A lone glutamate projects from a helix of the target, a phosphoribosyltransferase family protein from Alphaproteobacteria, with small, greasy side chains around it and an exposed strand edge nearby. A 63-residue minibinder lays its sheet across this site. The structures here are modelled, so every effect on binding is a prediction rather than a measurement.

Target sequence: ALESLYAIPCKTLHAAPLLADWIRAEVEAPLIIGPDVESEQWVAAVAARVGAPHVVLSKQRLGDREVRIGLPDLAAHRGRRTVLIDDIASSGRTLVAAAEALGLQGFAPPVCVVVHAVFGDDALARLQAVAQQIVSTDSIPHPTNAIWLAPLIAGRRP

Starting binder: MKKRKAKARIIRVIDDSYASFLVETDDGPFVVVTEPDKKEGNYLIFKIKLDDGTVLTVKYKIQ

The glutamate is the target's Glu100. The binder's third strand pairs with the target's edge strand, which begins at Arg65, while its first two strands cover the helices. Each candidate changes the current lead, initially the starting binder.

## Leu22 to Phe

Leu22, on the binder's second strand, rests against the target's Leu71 and Leu104. What happens when it becomes Phe?

Affinity is expected to stay about the same, and the lead stands. The ring meets the same two leucines, so its extra bulk apparently finds nothing new to cover.

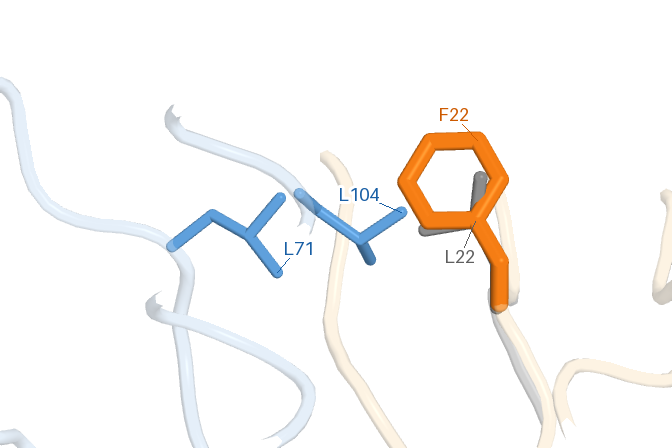
Leu22 to Phe beside target Leu71 and Leu104, with the old side chain gray, the new one orange and target residues blue. Here and below, any dashes link polar atoms that lie close in one sampled model; the text follows the consensus of the predictions, so the two can differ.

## Ile14 to Phe

On the binder's first strand, Ile14 touches the target's Arg126 and Ala129. How does Phe fare here?

The change is expected to enhance affinity, and this candidate becomes the current lead. Phe14 keeps both contacts and adds the target's Val96 and Val130, although binder Tyr18 gives up Val96. The ring probably fills a hydrophobic gap between two helices that isoleucine cannot span.

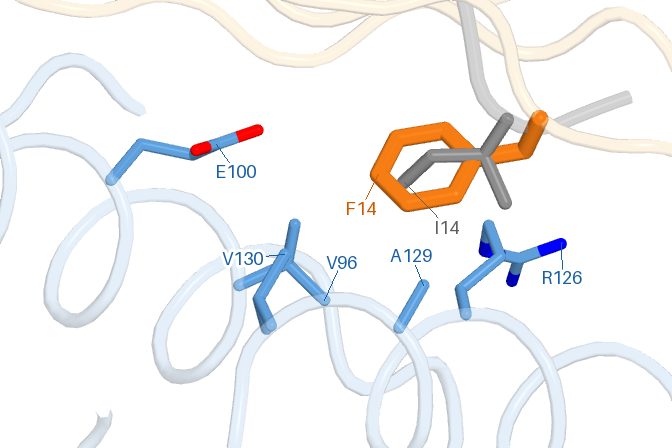
Ile14 to Phe among target Val96, Glu100, Arg126, Ala129 and Val130.

## Phe14 to Ile, Phe30 to Tyr

Binder Phe14 covers that gap, and Phe30, on the third strand, leans on the target's Arg68. What follows from changing them to Ile and Tyr, respectively?

The pair is expected to reduce affinity sharply and is dropped. Tyr30 adds a hydrogen bond to Arg68, but Ile14 loses both target valines. That loss is a likely contributor, though the tyrosine's own effect is not isolated.

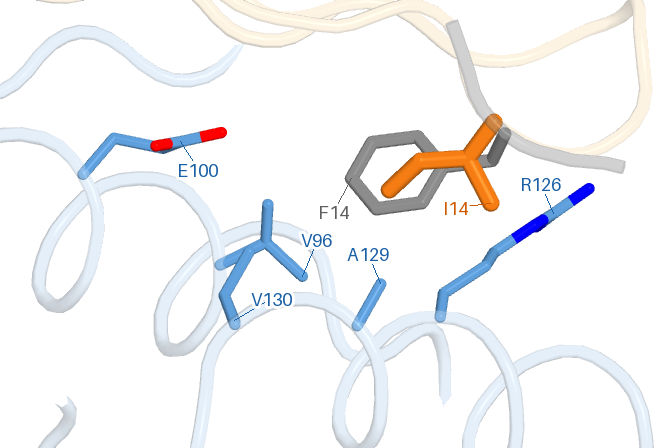
Phe14 to Ile near target Val96, Glu100, Arg126, Ala129 and Val130.

## Val33 to Ala

Val33 points from the binder's third strand toward the target's Val96 and Ala97. What does Ala do in its place?

It is expected to reduce affinity, so valine stays. Ala33 only grazes its target neighbors, and removing two methyl groups probably leaves the helix loosely packed against the sheet.

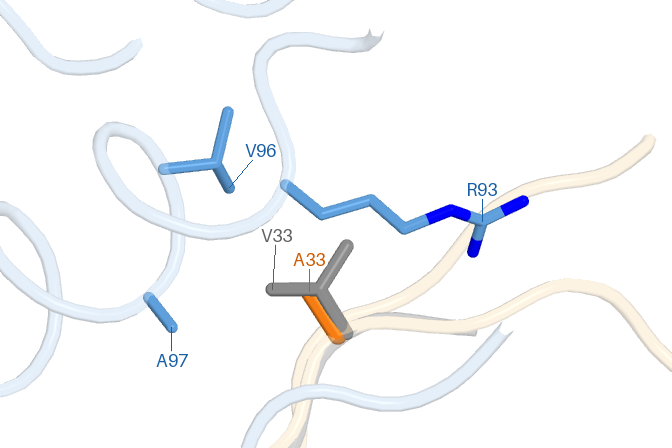
Val33 to Ala facing target Arg93, Val96 and Ala97.

## Val32 to Ser, Lys47 to Glu

Binder Val32 lies against the target's Arg68, while Lys47, on the fifth strand, has no lasting target contact. What if Val32 becomes Ser and Lys47 becomes Glu?

Together they are expected to enhance affinity, and both enter the current lead. Ser32 hydrogen-bonds to the target's Glu66, while Glu47 remains out of contact. A hydroxyl may suit this polar face, and the charge reversal may complement the site's arginines from afar, but neither change can take the credit alone.

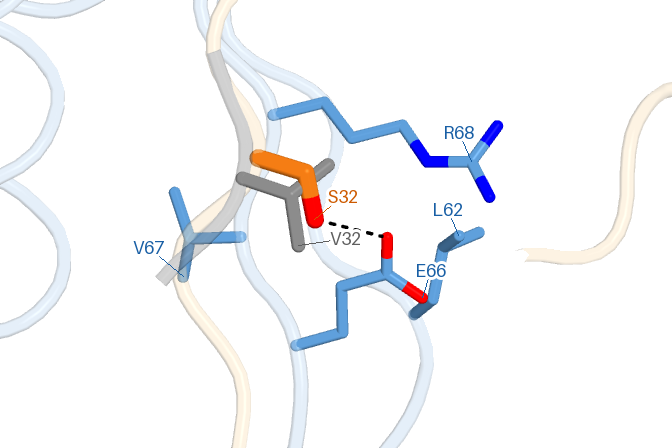
Val32 to Ser beside target Leu62, Glu66, Val67 and Arg68.

## Pro29 to His

At one end of the paired strands, binder Pro29 nestles against the target's Leu71 and shares a backbone hydrogen bond with it. How does His compare?

Histidine is expected to reduce affinity greatly and is rejected. No reliable binding arrangement emerges, so there are no new contacts to interpret. Proline's compact, rigid ring may help hold the strand in position.

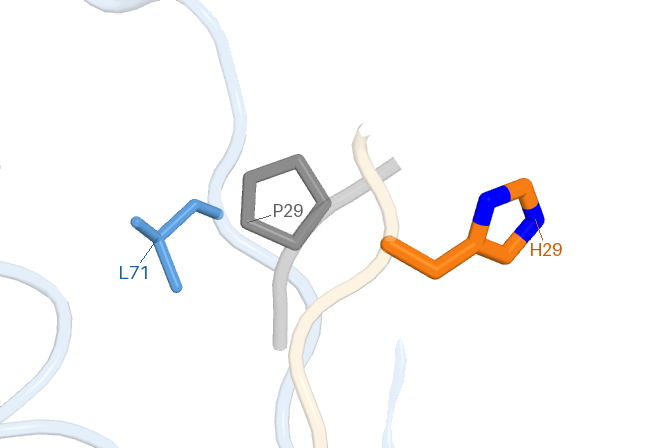
Pro29 to His near target Leu71, with the candidate laid onto the earlier pose.

## Thr34 to Glu

Toward the other end, binder Thr34 hydrogen-bonds to the backbone of the target's Arg65 and touches Glu66. What comes of placing Glu here?

This candidate is expected to reduce affinity steeply, and threonine remains. Glu34 forms a salt bridge with the target's Arg68 but sits close to Glu66, which loses its hydrogen bond to binder Ser32. Repulsion between the two acids probably outweighs the new bridge.

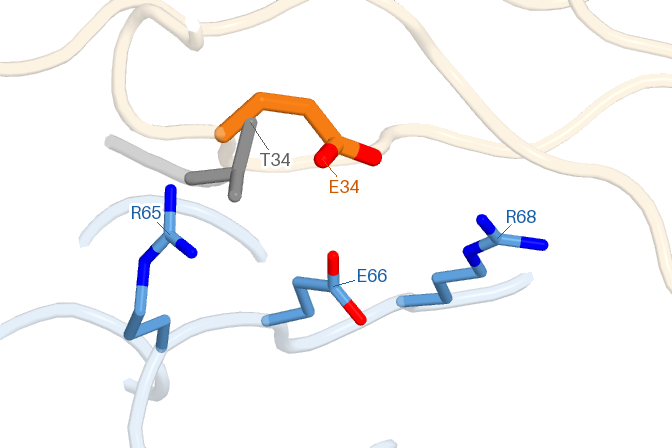
Thr34 to Glu beside target Arg65, Glu66 and Arg68.

## Val31 to Glu

Binder Val31 pairs its backbone with the target's Ile69 and tucks its side chain against Ala97, Glu100 and Ala101. How would Glu behave there?

It is expected to reduce affinity severely, and the lead is unchanged. The binder finds no convincing placement. Burying a negative charge between two alanines and beside another acid is the likely difficulty.

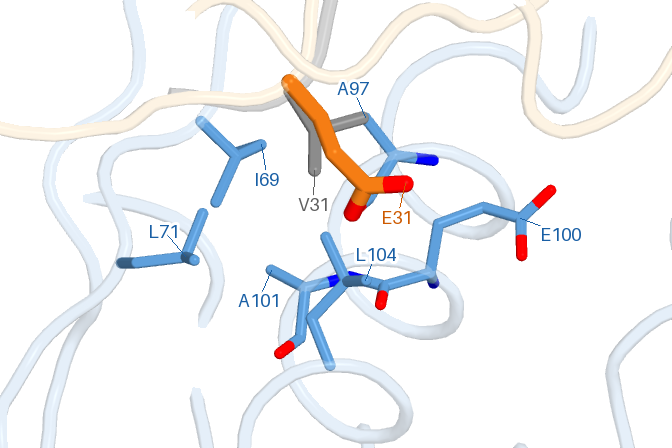
Val31 to Glu laid onto the earlier pose, near target Ile69, Leu71, Ala97, Glu100, Ala101 and Leu104.

## Ile11 to Trp, Tyr18 to Met

Binder Ile11, on the first strand, touches the target's Glu100 and Leu104. Tyr18, on the second, lies against target Arg93 and Arg126. What happens with Trp at 11 and Met at 18?

The combination is expected to reduce affinity by a wide margin and is set aside. The binder shifts, bringing Trp11 to the target's Lys11, Leu13 and Arg156, and Met18 to its Ile88 and Val118. Tryptophan may be too bulky for the original site, though this candidate alone cannot separate the changes.

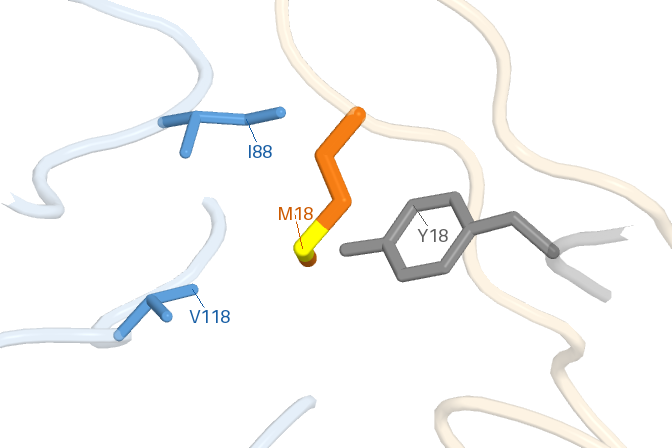
Tyr18 to Met near target Ile88 and Val118, with the old binder laid onto the new pose.

## Asp16 to Glu

Asp16 sits in a binder loop without any persistent target contact. What difference does Glu make?

Essentially none is expected for affinity, and aspartate is retained. Glu16 has the same charge and likewise finds no steady partner.

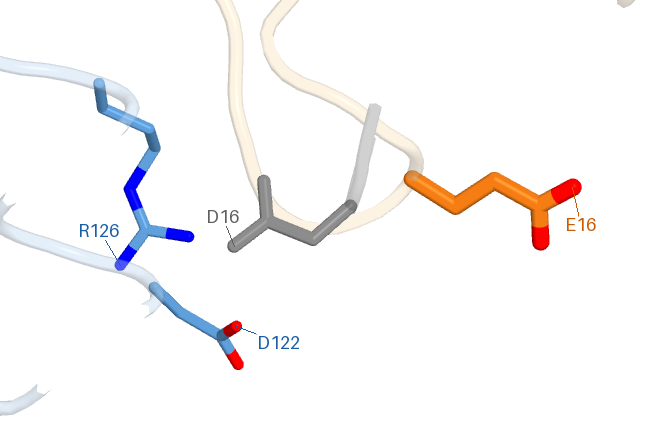
Asp16 to Glu near target Asp122 and Arg126.

## Arg12 to Lys, Ser20 to Leu

Binder Arg12 forms a salt bridge with the target's Glu100 and touches Val130, while Ser20 hydrogen-bonds to the same glutamate. What results from changing Arg12 to Lys and Ser20 to Leu?

These changes are expected to reduce affinity heavily, and neither is kept. Lys12 merely brushes the target, and Leu20 presses against Val96, Ala97 and Glu100. The glutamate thus loses both polar partners, a cost that the new hydrophobic contacts probably cannot repay. Each change's share is unknown.

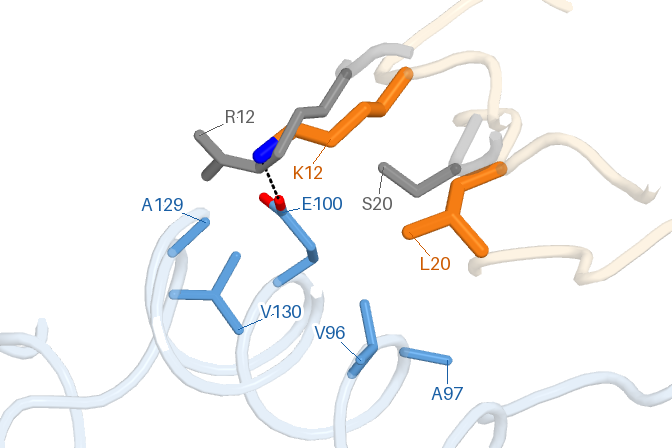
Ser20 to Leu and Arg12 to Lys around target Val96, Ala97, Glu100, Ala129 and Val130.

## Tyr18 to Met

Binder Tyr18 still lies against the target's Arg93 and Arg126. What does Met do as the only change?

Alone it is expected to enhance affinity, giving a new current lead. Met18 touches the same arginines, while binder Glu35 leaves Arg93 and, along with Asp37, engages the target's Arg65. A flexible chain may fit the arginines' hydrocarbon stems better than a ring, though the contacts do not settle this. The result also points to Trp11 as the problem in the earlier pairing.

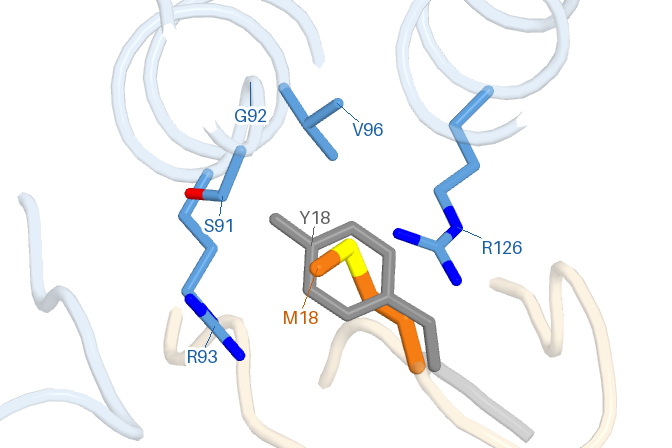
Tyr18 to Met among target Ser91, Gly92, Arg93, Val96 and Arg126.

## Phe30 to Glu

The ring of binder Phe30 rests on the target's Arg68. How does Glu fare beside that arginine?

The swap is expected to reduce affinity, so phenylalanine stays. Glu30 touches the target's Arg68, Ile69 and Gly70 without forming a salt bridge, and binder Leu22 loses contact with Leu104. The flat ring probably offers the arginine a better surface than an unpaired acid does.

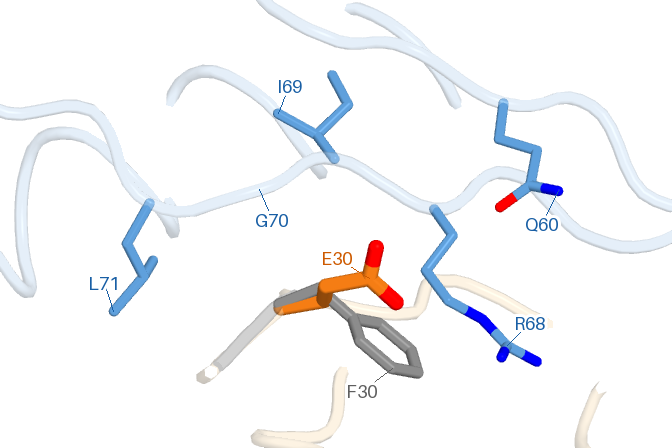
Phe30 to Glu near target Gln60, Arg68, Ile69, Gly70 and Leu71.

## Ile11 to Glu

Binder Ile11 sits against the target's Glu100. What if it too becomes Glu?

The change is expected to reduce affinity drastically and is discarded. The binder adopts another pose, with Glu11 against the target's Ile140. Like charges would probably clash at the original site. Taken with the tryptophan candidate, this suggests a position suited to an uncharged side chain of moderate size.

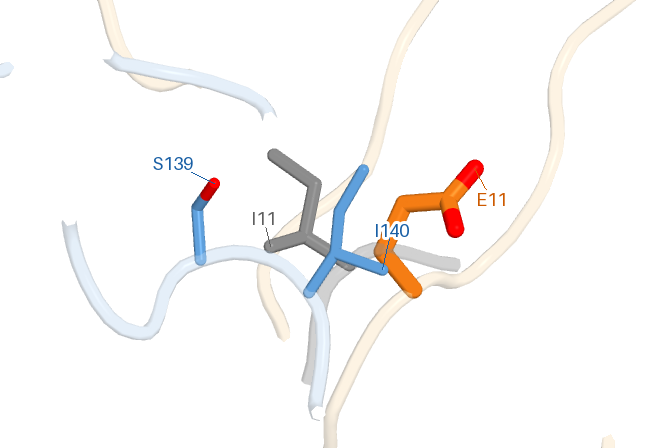
Ile11 to Glu near target Ser139 and Ile140, with the old binder laid onto the new pose.

## Arg12 to Leu, Asp37 to Leu

Binder Arg12 makes a salt bridge with the target's Glu100, and Asp37, on the fourth strand, makes one with Arg65. What happens when both become Leu?

This is expected to reduce affinity greatly, and the lead holds. No dependable pose is found. Leucine can form neither bridge, a plausible explanation, although the two losses cannot be weighed separately.

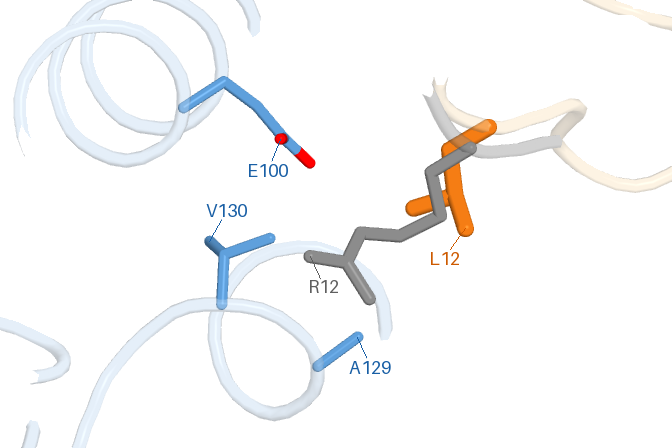
Arg12 to Leu near target Glu100, Ala129 and Val130.

## Thr34 to Leu

Binder Thr34 still touches the target's Glu66 and bonds to the Arg65 backbone. How does Leu compare?

Affinity is expected to be roughly unchanged, and threonine is kept. Leu34 touches Glu66 but loses the hydrogen bond, while binder Glu35 now pairs backbone to backbone with Arg65. The earlier glutamate's penalty therefore seems to stem from charge more than from losing the hydroxyl.

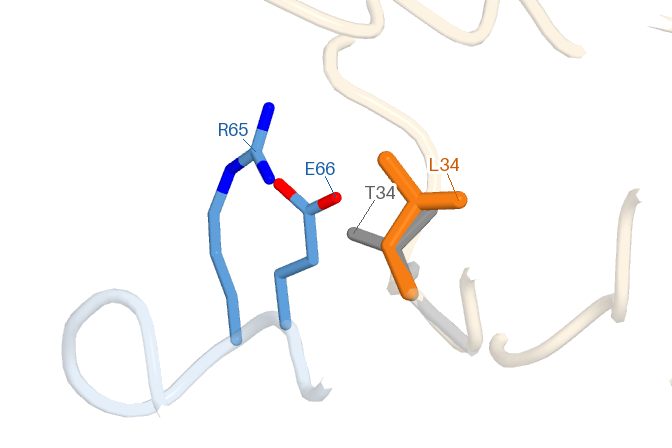
Thr34 to Leu beside target Arg65 and Glu66.

## Glu35 to Asn

In the loop after the binder's third strand, Glu35 holds the target's Arg65 through a salt bridge and a backbone hydrogen bond. What does Asn do here?

Little change in affinity is expected, so the lead stands. Asn35 still touches Arg65 and hydrogen-bonds to the target's Arg93, but the bridges from binder positions 35 and 37 both vanish. These peripheral charge pairs may be worth little, or the new bond may offset them.

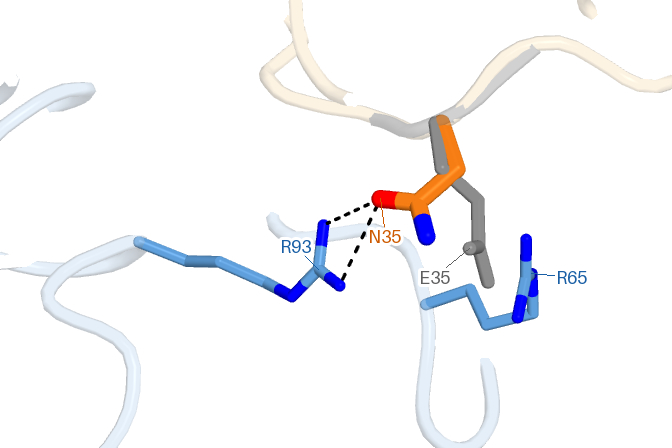
Glu35 to Asn near target Arg65 and Arg93.

## Thr34 to Arg

Binder Thr34 lies next to the target's Glu66 and the backbone of Arg65. What comes of making it Arg?

The expected affinity is much the same, and the change is not adopted. Arg34 forms a salt bridge with Glu66, but approaches the target's positive Arg68 and loses threonine's hydrogen bond. Gain and cost may cancel.

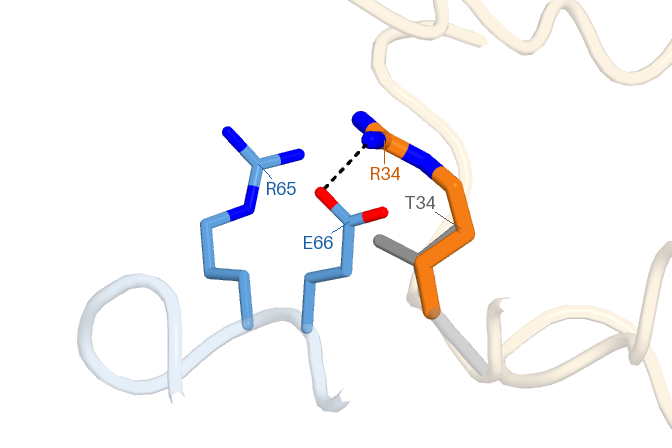
Thr34 to Arg beside target Arg65 and Glu66.

## What the predictions favor

The best design carries Ile14 to Phe, Tyr18 to Met, Val32 to Ser and Lys47 to Glu. Its modelled interface is confident, and it is expected to bind far more strongly than the starting binder.

Final binder: MKKRKAKARIIRVFDDSMASFLVETDDGPFVSVTEPDKKEGNYLIFEIKLDDGTVLTVKYKIQ

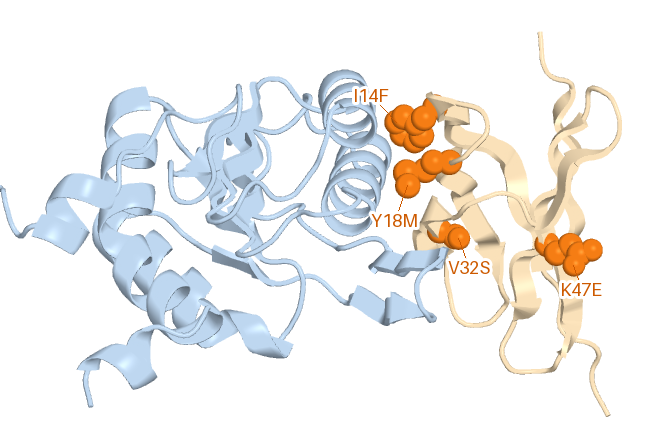
The final complex, with the target pale blue, the binder pale orange and side chains that differ from the start as orange spheres.

The predictions favor a binder strand paired with the target's edge from Arg65 to Leu71. Along it, they favor proline at binder position 29, phenylalanine at 30 against target Arg68, and valines at 31 and 33 against the helix around target Ala97. Serine at 32 suits target Glu66, though it was only introduced together with Glu47.

Across the helices, the target's Glu100 appears best served by binder Arg12 and Ser20, with Ile11 alongside. Binder position 14 favors a ring reaching target Val96 and Val130, and position 18 favors methionine over tyrosine against target Arg93 and Arg126. Binder positions 16, 22 and 35 tolerate the substitutions tried, and 34 accepts leucine or arginine.

The predictions argue against glutamate at binder positions 11, 30, 31 and 34, histidine at 29, alanine at 33 and probably tryptophan at 11, and against stripping the target's Glu100 of its polar partners.